# Substitutions in a minibinder against 7,8-dihydroneopterin aldolase

The target is 7,8-dihydroneopterin aldolase from the Terrabacteria group.

Target sequence: MSPTPHRAEPTGGSGRPDEVVTGRDVLRVEGMRFFGHHGCLADERGAGVHLDVDVEVRTDTRGAARTDRVEDTIDYARLVEKCRRVVEDSSYHLVETVAERLAETLLEEPRALSVLVRVAKRPPLPVAVDRFSVTVERTRS

Starting binder sequence: MSEHERLYEEHPDEMKRMHREFRERNGLGPASEETAEMVLKNLAESVEEEEPGGDWRERFRRIFRR

Modelled complex:
């Protein structure tokens, strides 16, 4: 049976007619930039780096859409502040670690079912590479 | 671990001043005291581990002049 738009069931991800698909909506915060003391070598880490951060939070936005109340959705300003604290108030060797900590703090939000985090930096290479980045995806366990 | 604690503990005001001046030059605004201490202790530990008994002032000056 082909899925059709007017069927009573949501059509995201599963395709099975008896499943309700939840948590497929995405809240996205793009273009964050923070400075932090990160790097493998002491001199690099001491000098610090600007990190570009983009995040996606998978959730179900339908409840908030029905009530039209700010308290019924995930507050994106809180997401931005959580990201800022991880980058600015910690010091790690790897951007992979920064990305992992970002995913962990975003998943503290109980309505976040999964998160996708991208962290990018301009590497200190003179000619070869514009950006180095890592993307992690983590799901609530 | 004890040696990096002694280096930071011997010169905390000087290290904080260097870090504060670095942040001001780069337009970053002040870090919280807790964050500044965490960064400086971490850095002092690495510097002492890499060059025990070395000239930490010169190393920090180079790091923070950038």
């Amino acid at each position: 049976m082909s899925p059709t738009p007017h069927r009573a069931e949501p059509t995201g991800g599963s395709g099975r007619p008896d499943e309700v698909v939840t948590g497929r909506d995405v809240l996205r915060v793009e273009g964050m930039r923070f400075f932090g003391h990160h790097g493998c070598l002491a001199d690099e880490r001491g000098a610090g780096v600007h990190l570009d951060v983009d995040v996606e939070v998978r959730t179900d936005t339908r409840g908030a859409a029905r009530t039209d109340r700010v308290e019924d959705t995930i507050d994106y300003a809180r997401l931005v502040e959580k990201c800022r604290r991880v980058v600015e108030d910690s010091s790690y060797h790897l951007v992979e670690t920064v990305a992992e900590r970002l995913a962990e703090t975003l998943l503290e939000e109980p309505r976040a079912l999964s998160v996708l985090v991208r962290v990018a930096k301009r590497p200190p290479l003179p000619v070869a590479v514009d950006r180095f980045s890592v993307t992690v995806e983590r799901t609530r366990s | 671990m004890s040696e990096h604690e002694r280096l930071y503990e011997e010169h905390p005001d000087e290290m904080k001043r260097m870090h504060r001046e670095f942040r001001e030059r780069n337009g970053l605004g002040p870090a919280s005291e807790e964050t500044a201490e965490m960064v400086l202790k971490n850095l002092a530990e690495s510097v002492e581990e890499e060059e025990p008994g070395g000239d930490w002032r010169e190393r920090f000056r180079r790091i923070f002049r950038r």

All structures and effects on binding described here are computed by a structure prediction model, not measured.

## Step 1: methionine 38 to glutamine

In the starting design, our first baseline, binder Met38 rests against target Ser90 and Ser91. With glutamine, predicted binding is weaker, and the substitution is set aside. The model cannot place the variant reliably, so this arrangement may depend on methionine's packing.

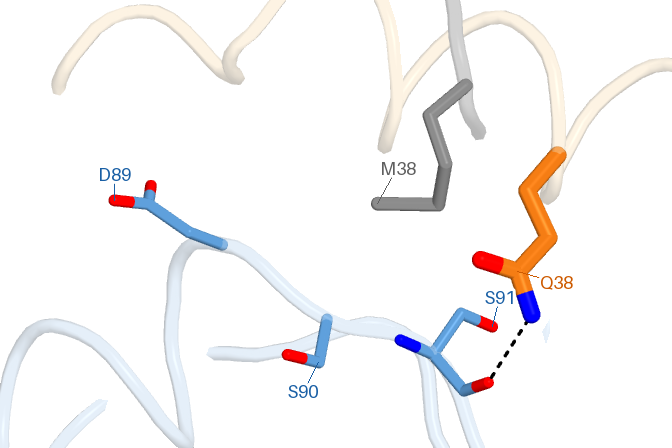
Methionine 38 (gray) to glutamine (orange), with target Asp89, Ser90 and Ser91 in blue. Only one of the repeated predictions is pictured each time, with dashes for its possible hydrogen bonds; some don't hold up in repeat predictions, and the text doesn't count them.

## Step 2: isoleucine 63 to glutamate

Ile63, in the binder's fourth helix, lies against target Asp43 and Gly46. Glutamate scores far below the baseline. No dependable binding mode emerges, plausibly because a negative charge replaces a nonpolar group beside acidic Asp43.

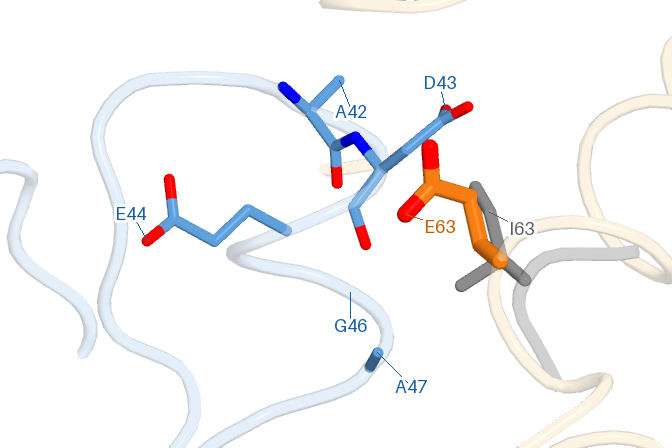
Isoleucine 63 to glutamate, overlaid on the earlier pose near target Asp43, Glu44 and Gly46.

## Step 3: phenylalanine 22 to histidine, threonine 35 to leucine, asparagine 42 to serine

Binder Phe22 touches target Phe35 and Ala47, while binder Thr35 and Asn42 hydrogen-bond to target Asp89 and Arg45, respectively. With histidine, leucine and serine in their places, the modelled interface improves, giving a new baseline.

His22 hydrogen-bonds to the Ala47 backbone, Leu35 lies across target Asp89, Ser90 and Ser91, and Ser42 preserves the Arg45 bond. The binder also shifts: its Arg23 and Leu28 reach target Glu88 and its Asn26 meets Phe35, while its Met38 leaves the two serines and its Leu43 leaves target Gly46. No single substitution can be credited.

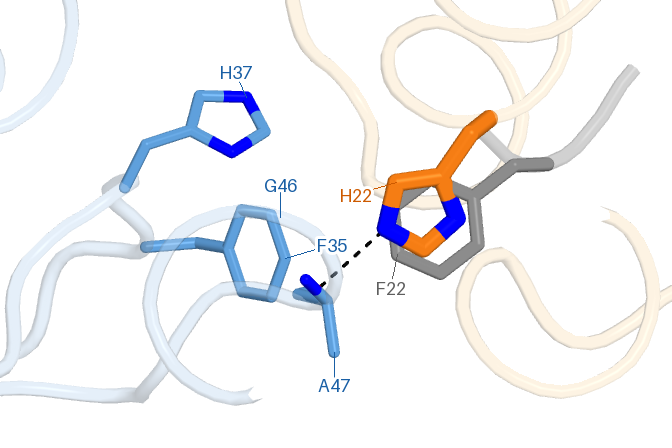
Phenylalanine 22 to histidine, with target Phe35, His37 and Ala47.

## Step 4: leucine 35 to glutamine

Binder Leu35 covers target Asp89, Ser90 and Ser91. Glutamine is predicted to be severely damaging, so leucine stays. The variant has no convincing placement, suggesting that this patch, although polar, favors nonpolar packing against its carbon atoms.

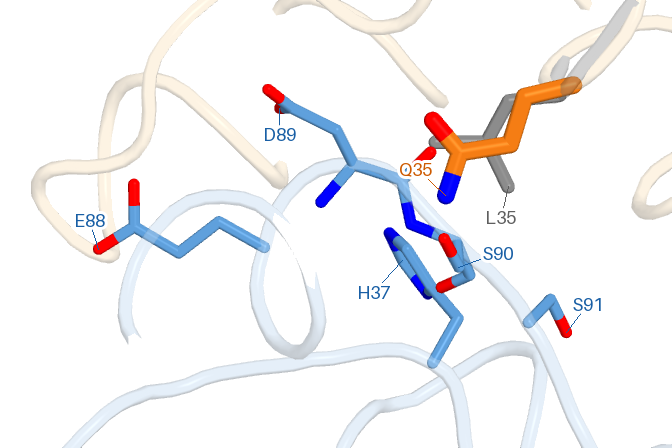
Leucine 35 to glutamine, overlaid on the earlier pose near target Asp89, Ser90 and Ser91.

## Step 5: histidine 19 to phenylalanine

His19, in the binder's second helix, hydrogen-bonds to target His37. Phenylalanine scores above the baseline and is carried forward. Its ring packs against His37, which now hydrogen-bonds to binder Arg23. The gain may come from giving His37 both an aromatic neighbor and a separate polar partner.

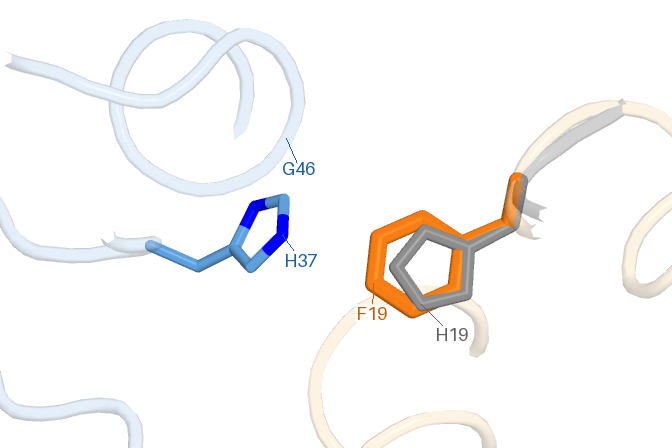
Histidine 19 to phenylalanine, with target His37 and Gly46.

## Step 6: isoleucine 63 to methionine

Binder Ile63 still contacts target Asp43 and Gly46. With methionine the modelled interface deteriorates, and isoleucine is retained. Met63 keeps both contacts and adds target Ala47, so the contacts do not explain the loss. A more flexible chain may simply fit less snugly.

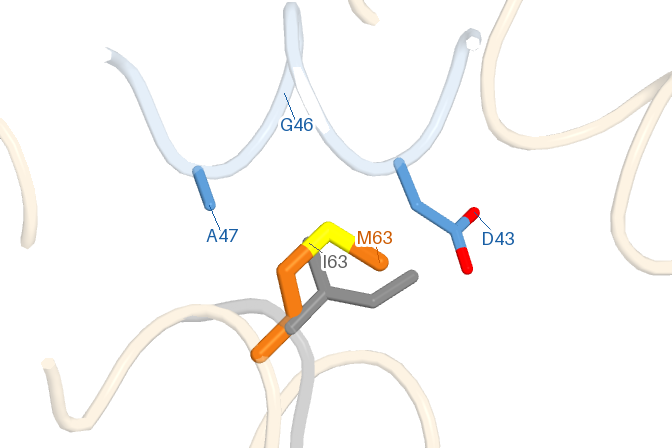
Isoleucine 63 to methionine, with target Asp43, Gly46 and Ala47.

## Step 7: phenylalanine 19 to methionine, leucine 35 to isoleucine, valine 39 to proline

Binder Phe19 and Val39 touch target His37, and binder Leu35 touches target Asp89 and Ser90. The triple substitution scores far below the baseline and yields no trustworthy complex. Proline, lacking a backbone amide hydrogen, may disrupt the third helix, but its effect cannot be separated from the others.

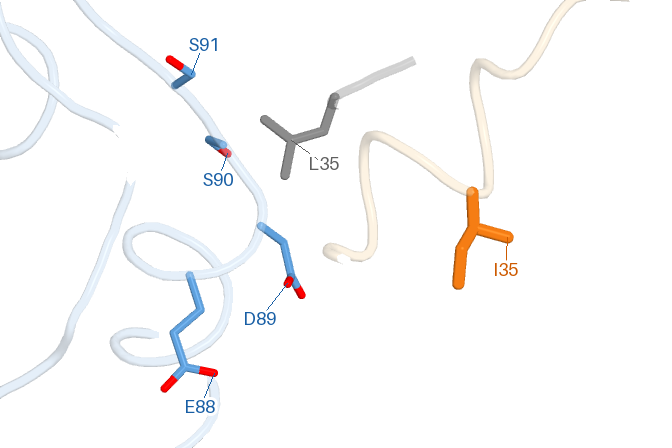
Leucine 35 to isoleucine, overlaid on the earlier pose near target Asp89 and Ser90.

## Step 8: leucine 43 to arginine

Leu43, in the binder's third helix, sits against target Ala42. Predicted binding is much weaker with arginine, which is discarded. The binder's position becomes uncertain, perhaps because a long, charged side chain is hard to accommodate at this small nonpolar contact.

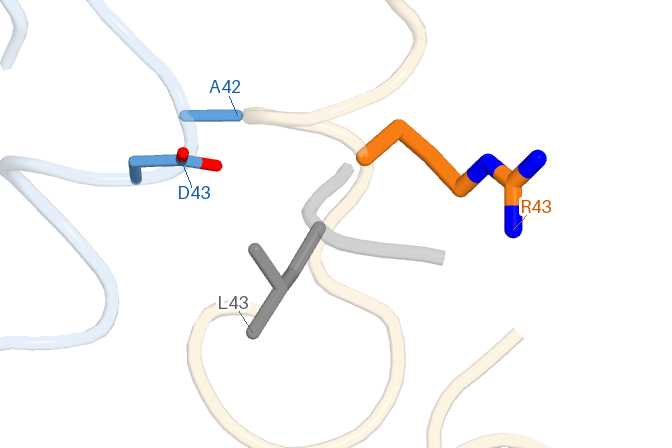
Leucine 43 to arginine, overlaid on the earlier pose near target Ala42 and Asp43.

## Step 9: arginine 23 to glutamine

Binder Arg23 forms a hydrogen bond with target His37. Glutamine is predicted to be damaging, so arginine remains. Since Gln23 also bonds to His37, the difference may lie in arginine's reach and positive charge near target Glu88 and Asp89.

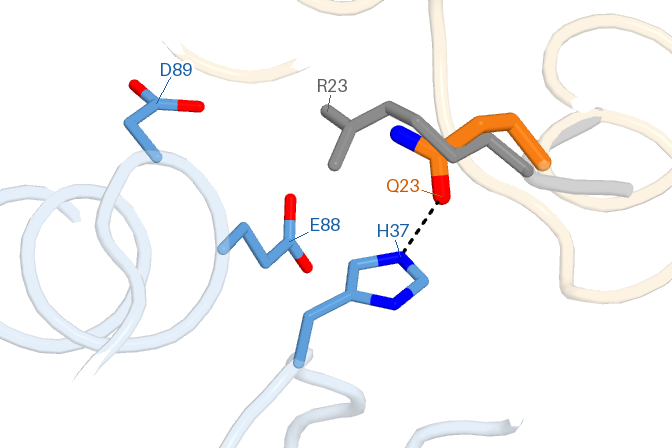
Arginine 23 to glutamine, with target His37, Glu88 and Asp89.

## Step 10: phenylalanine 19 to leucine, arginine 23 to isoleucine, asparagine 26 to arginine

Binder Phe19 and Arg23 engage target His37, while binder Asn26 touches target Phe35. When all three change, the modelled interface deteriorates sharply, and the baseline stands. The model finds no reliable docking. Replacing two partners of His37 is a possible cause, although Arg26 may contribute.

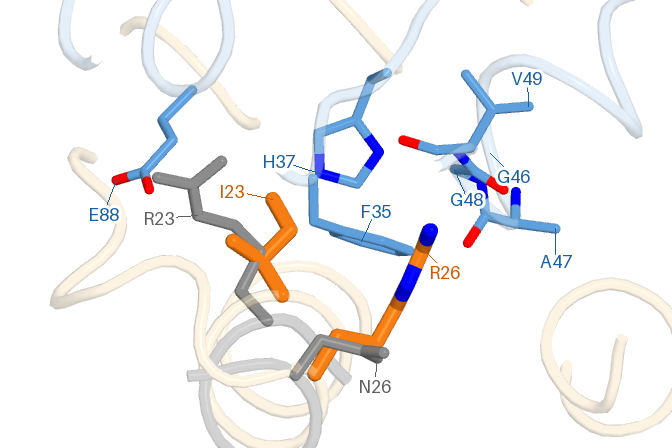
Asparagine 26 to arginine and arginine 23 to isoleucine, overlaid on the earlier pose near target Phe35, His37 and Glu88.

## Step 11: leucine 35 to asparagine, leucine 43 to phenylalanine, serine 46 to leucine

Binder Leu35 meets target Asp89 and Ser90. Binder Leu43 rests on target Ala42, which binder Ser46 only grazes. The combination is predicted to be highly damaging and is dropped. Its binding geometry is unresolved. A polar amide at position 35 recalls step 4, but the two bulkier residues could also crowd Ala42.

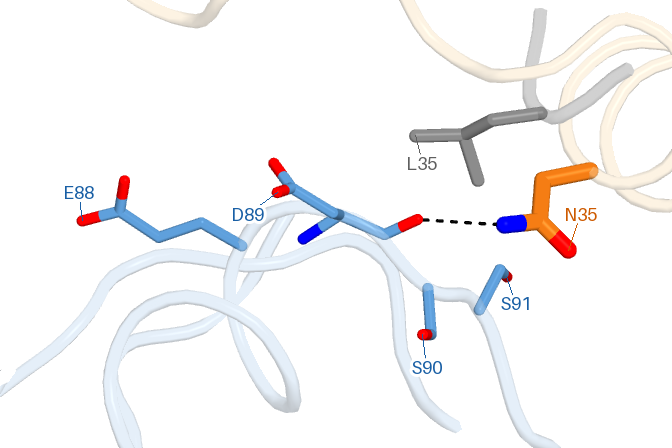
Leucine 35 to asparagine, with target Asp89, Ser90 and Ser91.

## Step 12: phenylalanine 19 to tyrosine

Binder Phe19 lies against target His37, and tyrosine adds just a hydroxyl to its ring. Predicted binding is far weaker, so phenylalanine stays. Tyr19 keeps the packing and hydrogen-bonds to His37, while binder Arg23 loses its bond there. As with histidine, a polar ring at position 19 may compete with a more useful partner.

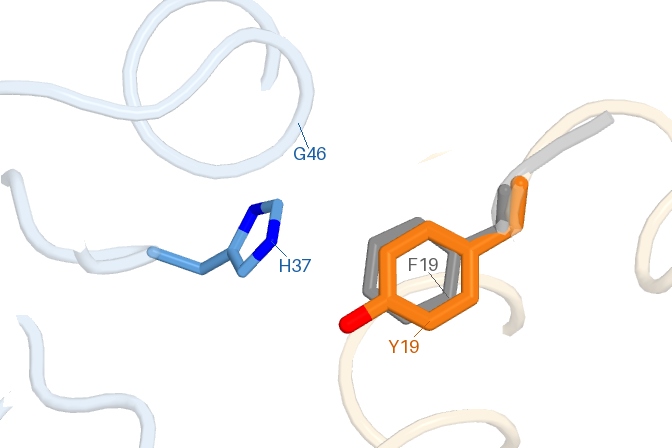
Phenylalanine 19 to tyrosine, with target His37 and Gly46.

## Step 13: methionine 38 to glutamine

In the current baseline, binder Met38 touches only target Ser91. Glutamine is predicted to be advantageous and joins the baseline. Its amide hydrogen-bonds to the Ser91 backbone. The same substitution scores below the starting design in step 1, so its value depends on context; the shift in step 3 may be what brings this bond within reach.

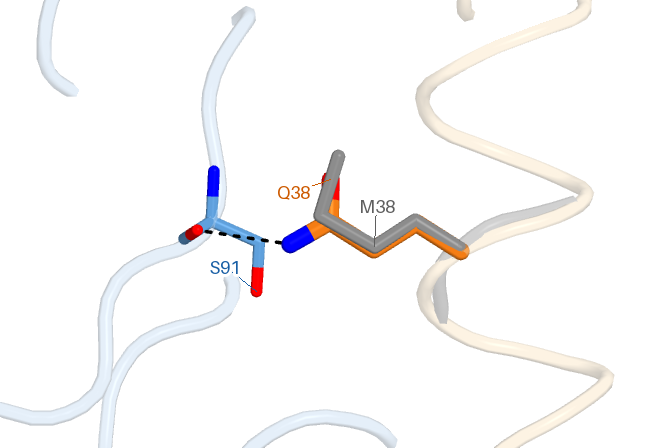
Methionine 38 to glutamine, with target Ser91.

## Step 14: serine 2 to glutamate, histidine 4 to tyrosine, glutamate 45 to glutamine

Binder Ser2, His4 and Glu45 make no persistent contact with the target. The substitutions are predicted to be tolerated, scoring about level with the baseline, which is kept. The new residues do not engage the target either, which probably explains the indifference.

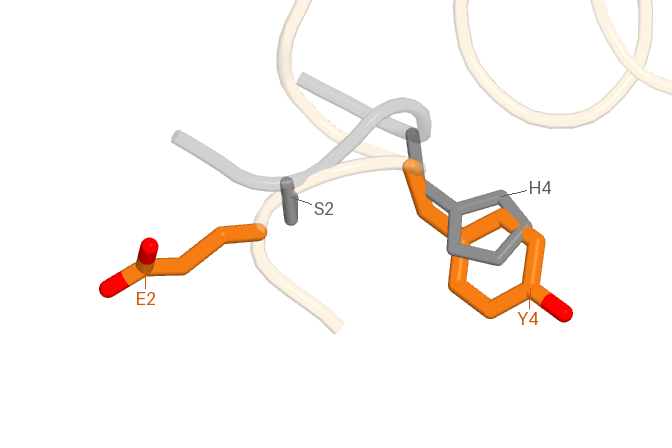
Serine 2 to glutamate and histidine 4 to tyrosine, with no target residue near enough to draw.

## Step 15: arginine 59 to phenylalanine

Binder Arg59 forms a salt bridge with target Asp43. Phenylalanine scores below the baseline. The ring merely brushes target Ala42, and binder Leu43 loses a contact with Asp43. The charge pair probably helps anchor the fourth helix.

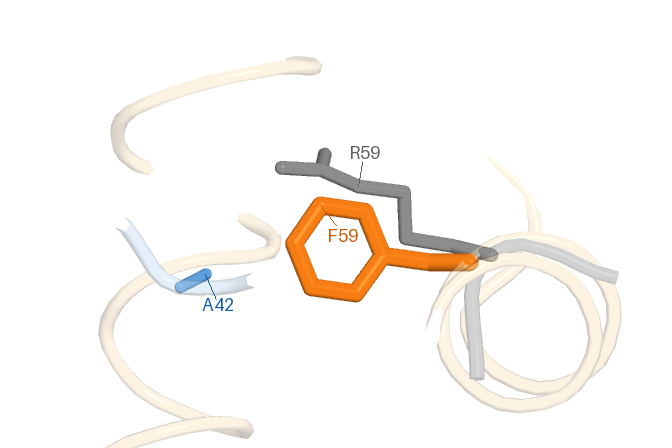
Arginine 59 to phenylalanine near target Ala42, with the old binder overlaid on the new pose.

## Step 16: serine 42 to tyrosine

Binder Ser42 hydrogen-bonds to target Arg45. The modelled interface deteriorates with tyrosine, and serine is kept. On the target, Tyr42 bonds to His93 and the Cys40 backbone and presses against Ala42 and Arg45. However, binder Arg23 loses its bond to target His37, and binder Leu43 leaves target Asp43. The large ring seems to gain contacts at the expense of better ones.

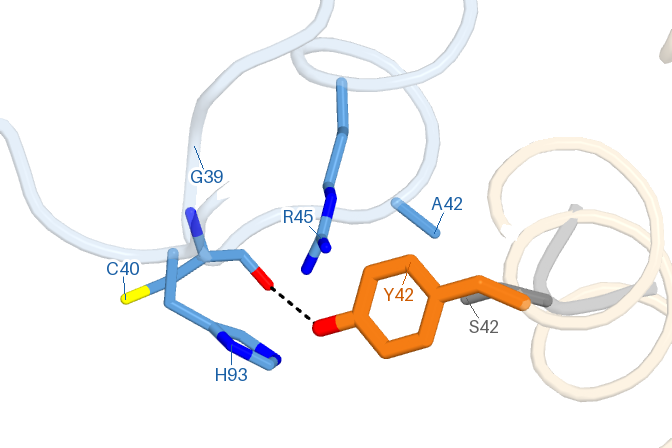
Serine 42 to tyrosine, with target Cys40, Ala42, Arg45 and His93.

## Step 17: arginine 23 to lysine, leucine 35 to valine, isoleucine 63 to threonine

Binder Arg23 now bonds to target His37 and the Glu88 backbone and forms a salt bridge with Asp89. Binder Leu35 spans target Asp89 to Ser91, and binder Ile63 touches target Asp43, Gly46 and Ala47. With all three replaced, predicted binding is much weaker, leaving the baseline unchanged.

Lys23 keeps only His37, Val35 loses Ser91, and Thr63 retains its neighbors. Binder Asn26 and Leu28 also part from target Phe35 and Glu88, respectively. The smaller side chains may collectively loosen the fit.

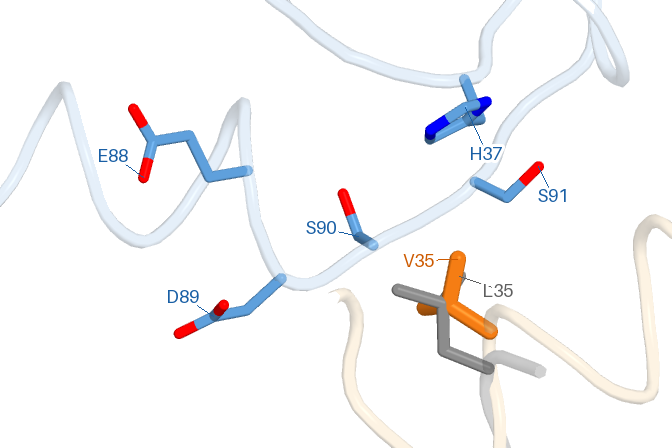
Leucine 35 to valine, with target Asp89, Ser90 and Ser91.

## The resulting design

The best design is the baseline from step 13, which scores far above the start and has a confidently predicted interface. It carries histidine 19 to phenylalanine, phenylalanine 22 to histidine, threonine 35 to leucine, methionine 38 to glutamine and asparagine 42 to serine.

Final binder sequence: MSEHERLYEEHPDEMKRMFREHRERNGLGPASEELAEQVLKSLAESVEEEEPGGDWRERFRRIFRR

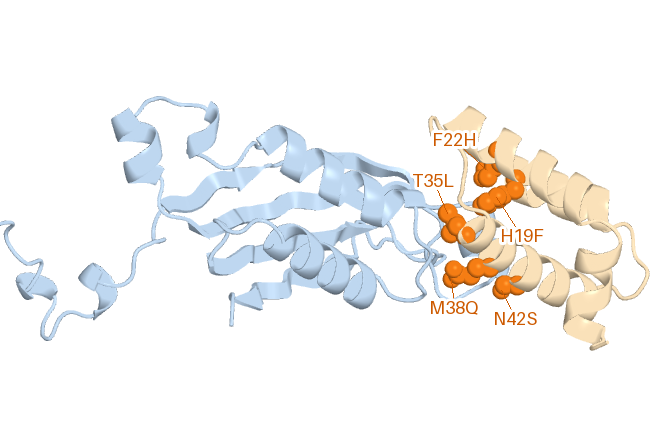
The final complex, with the target pale blue, the binder pale orange and the substituted side chains as orange spheres.

## What this target wants from a binder

Around target His37, the predictions favor a nonpolar aromatic ring at binder position 19 and arginine at 23, which also reaches target Glu88 and Asp89. Along target Asp89 to Ser91, they favor leucine at binder position 35 and, with the other substitutions present, glutamine at 38. The target helix spanning Ala42 to Ala47 suits nonpolar Leu43 and Ile63, positively charged Arg59 and small, polar Ser42 on the binder. Binder His22 adds a bond to the Ala47 backbone, though its individual value is untested.

The predictions disfavor polar rings at binder position 19, glutamine at 23 or 35, a bulky ring at 42 or 59, arginine at 43, and glutamate or methionine at 63. They also caution against adding hydrogen bonds that displace the one between binder Arg23 and target His37.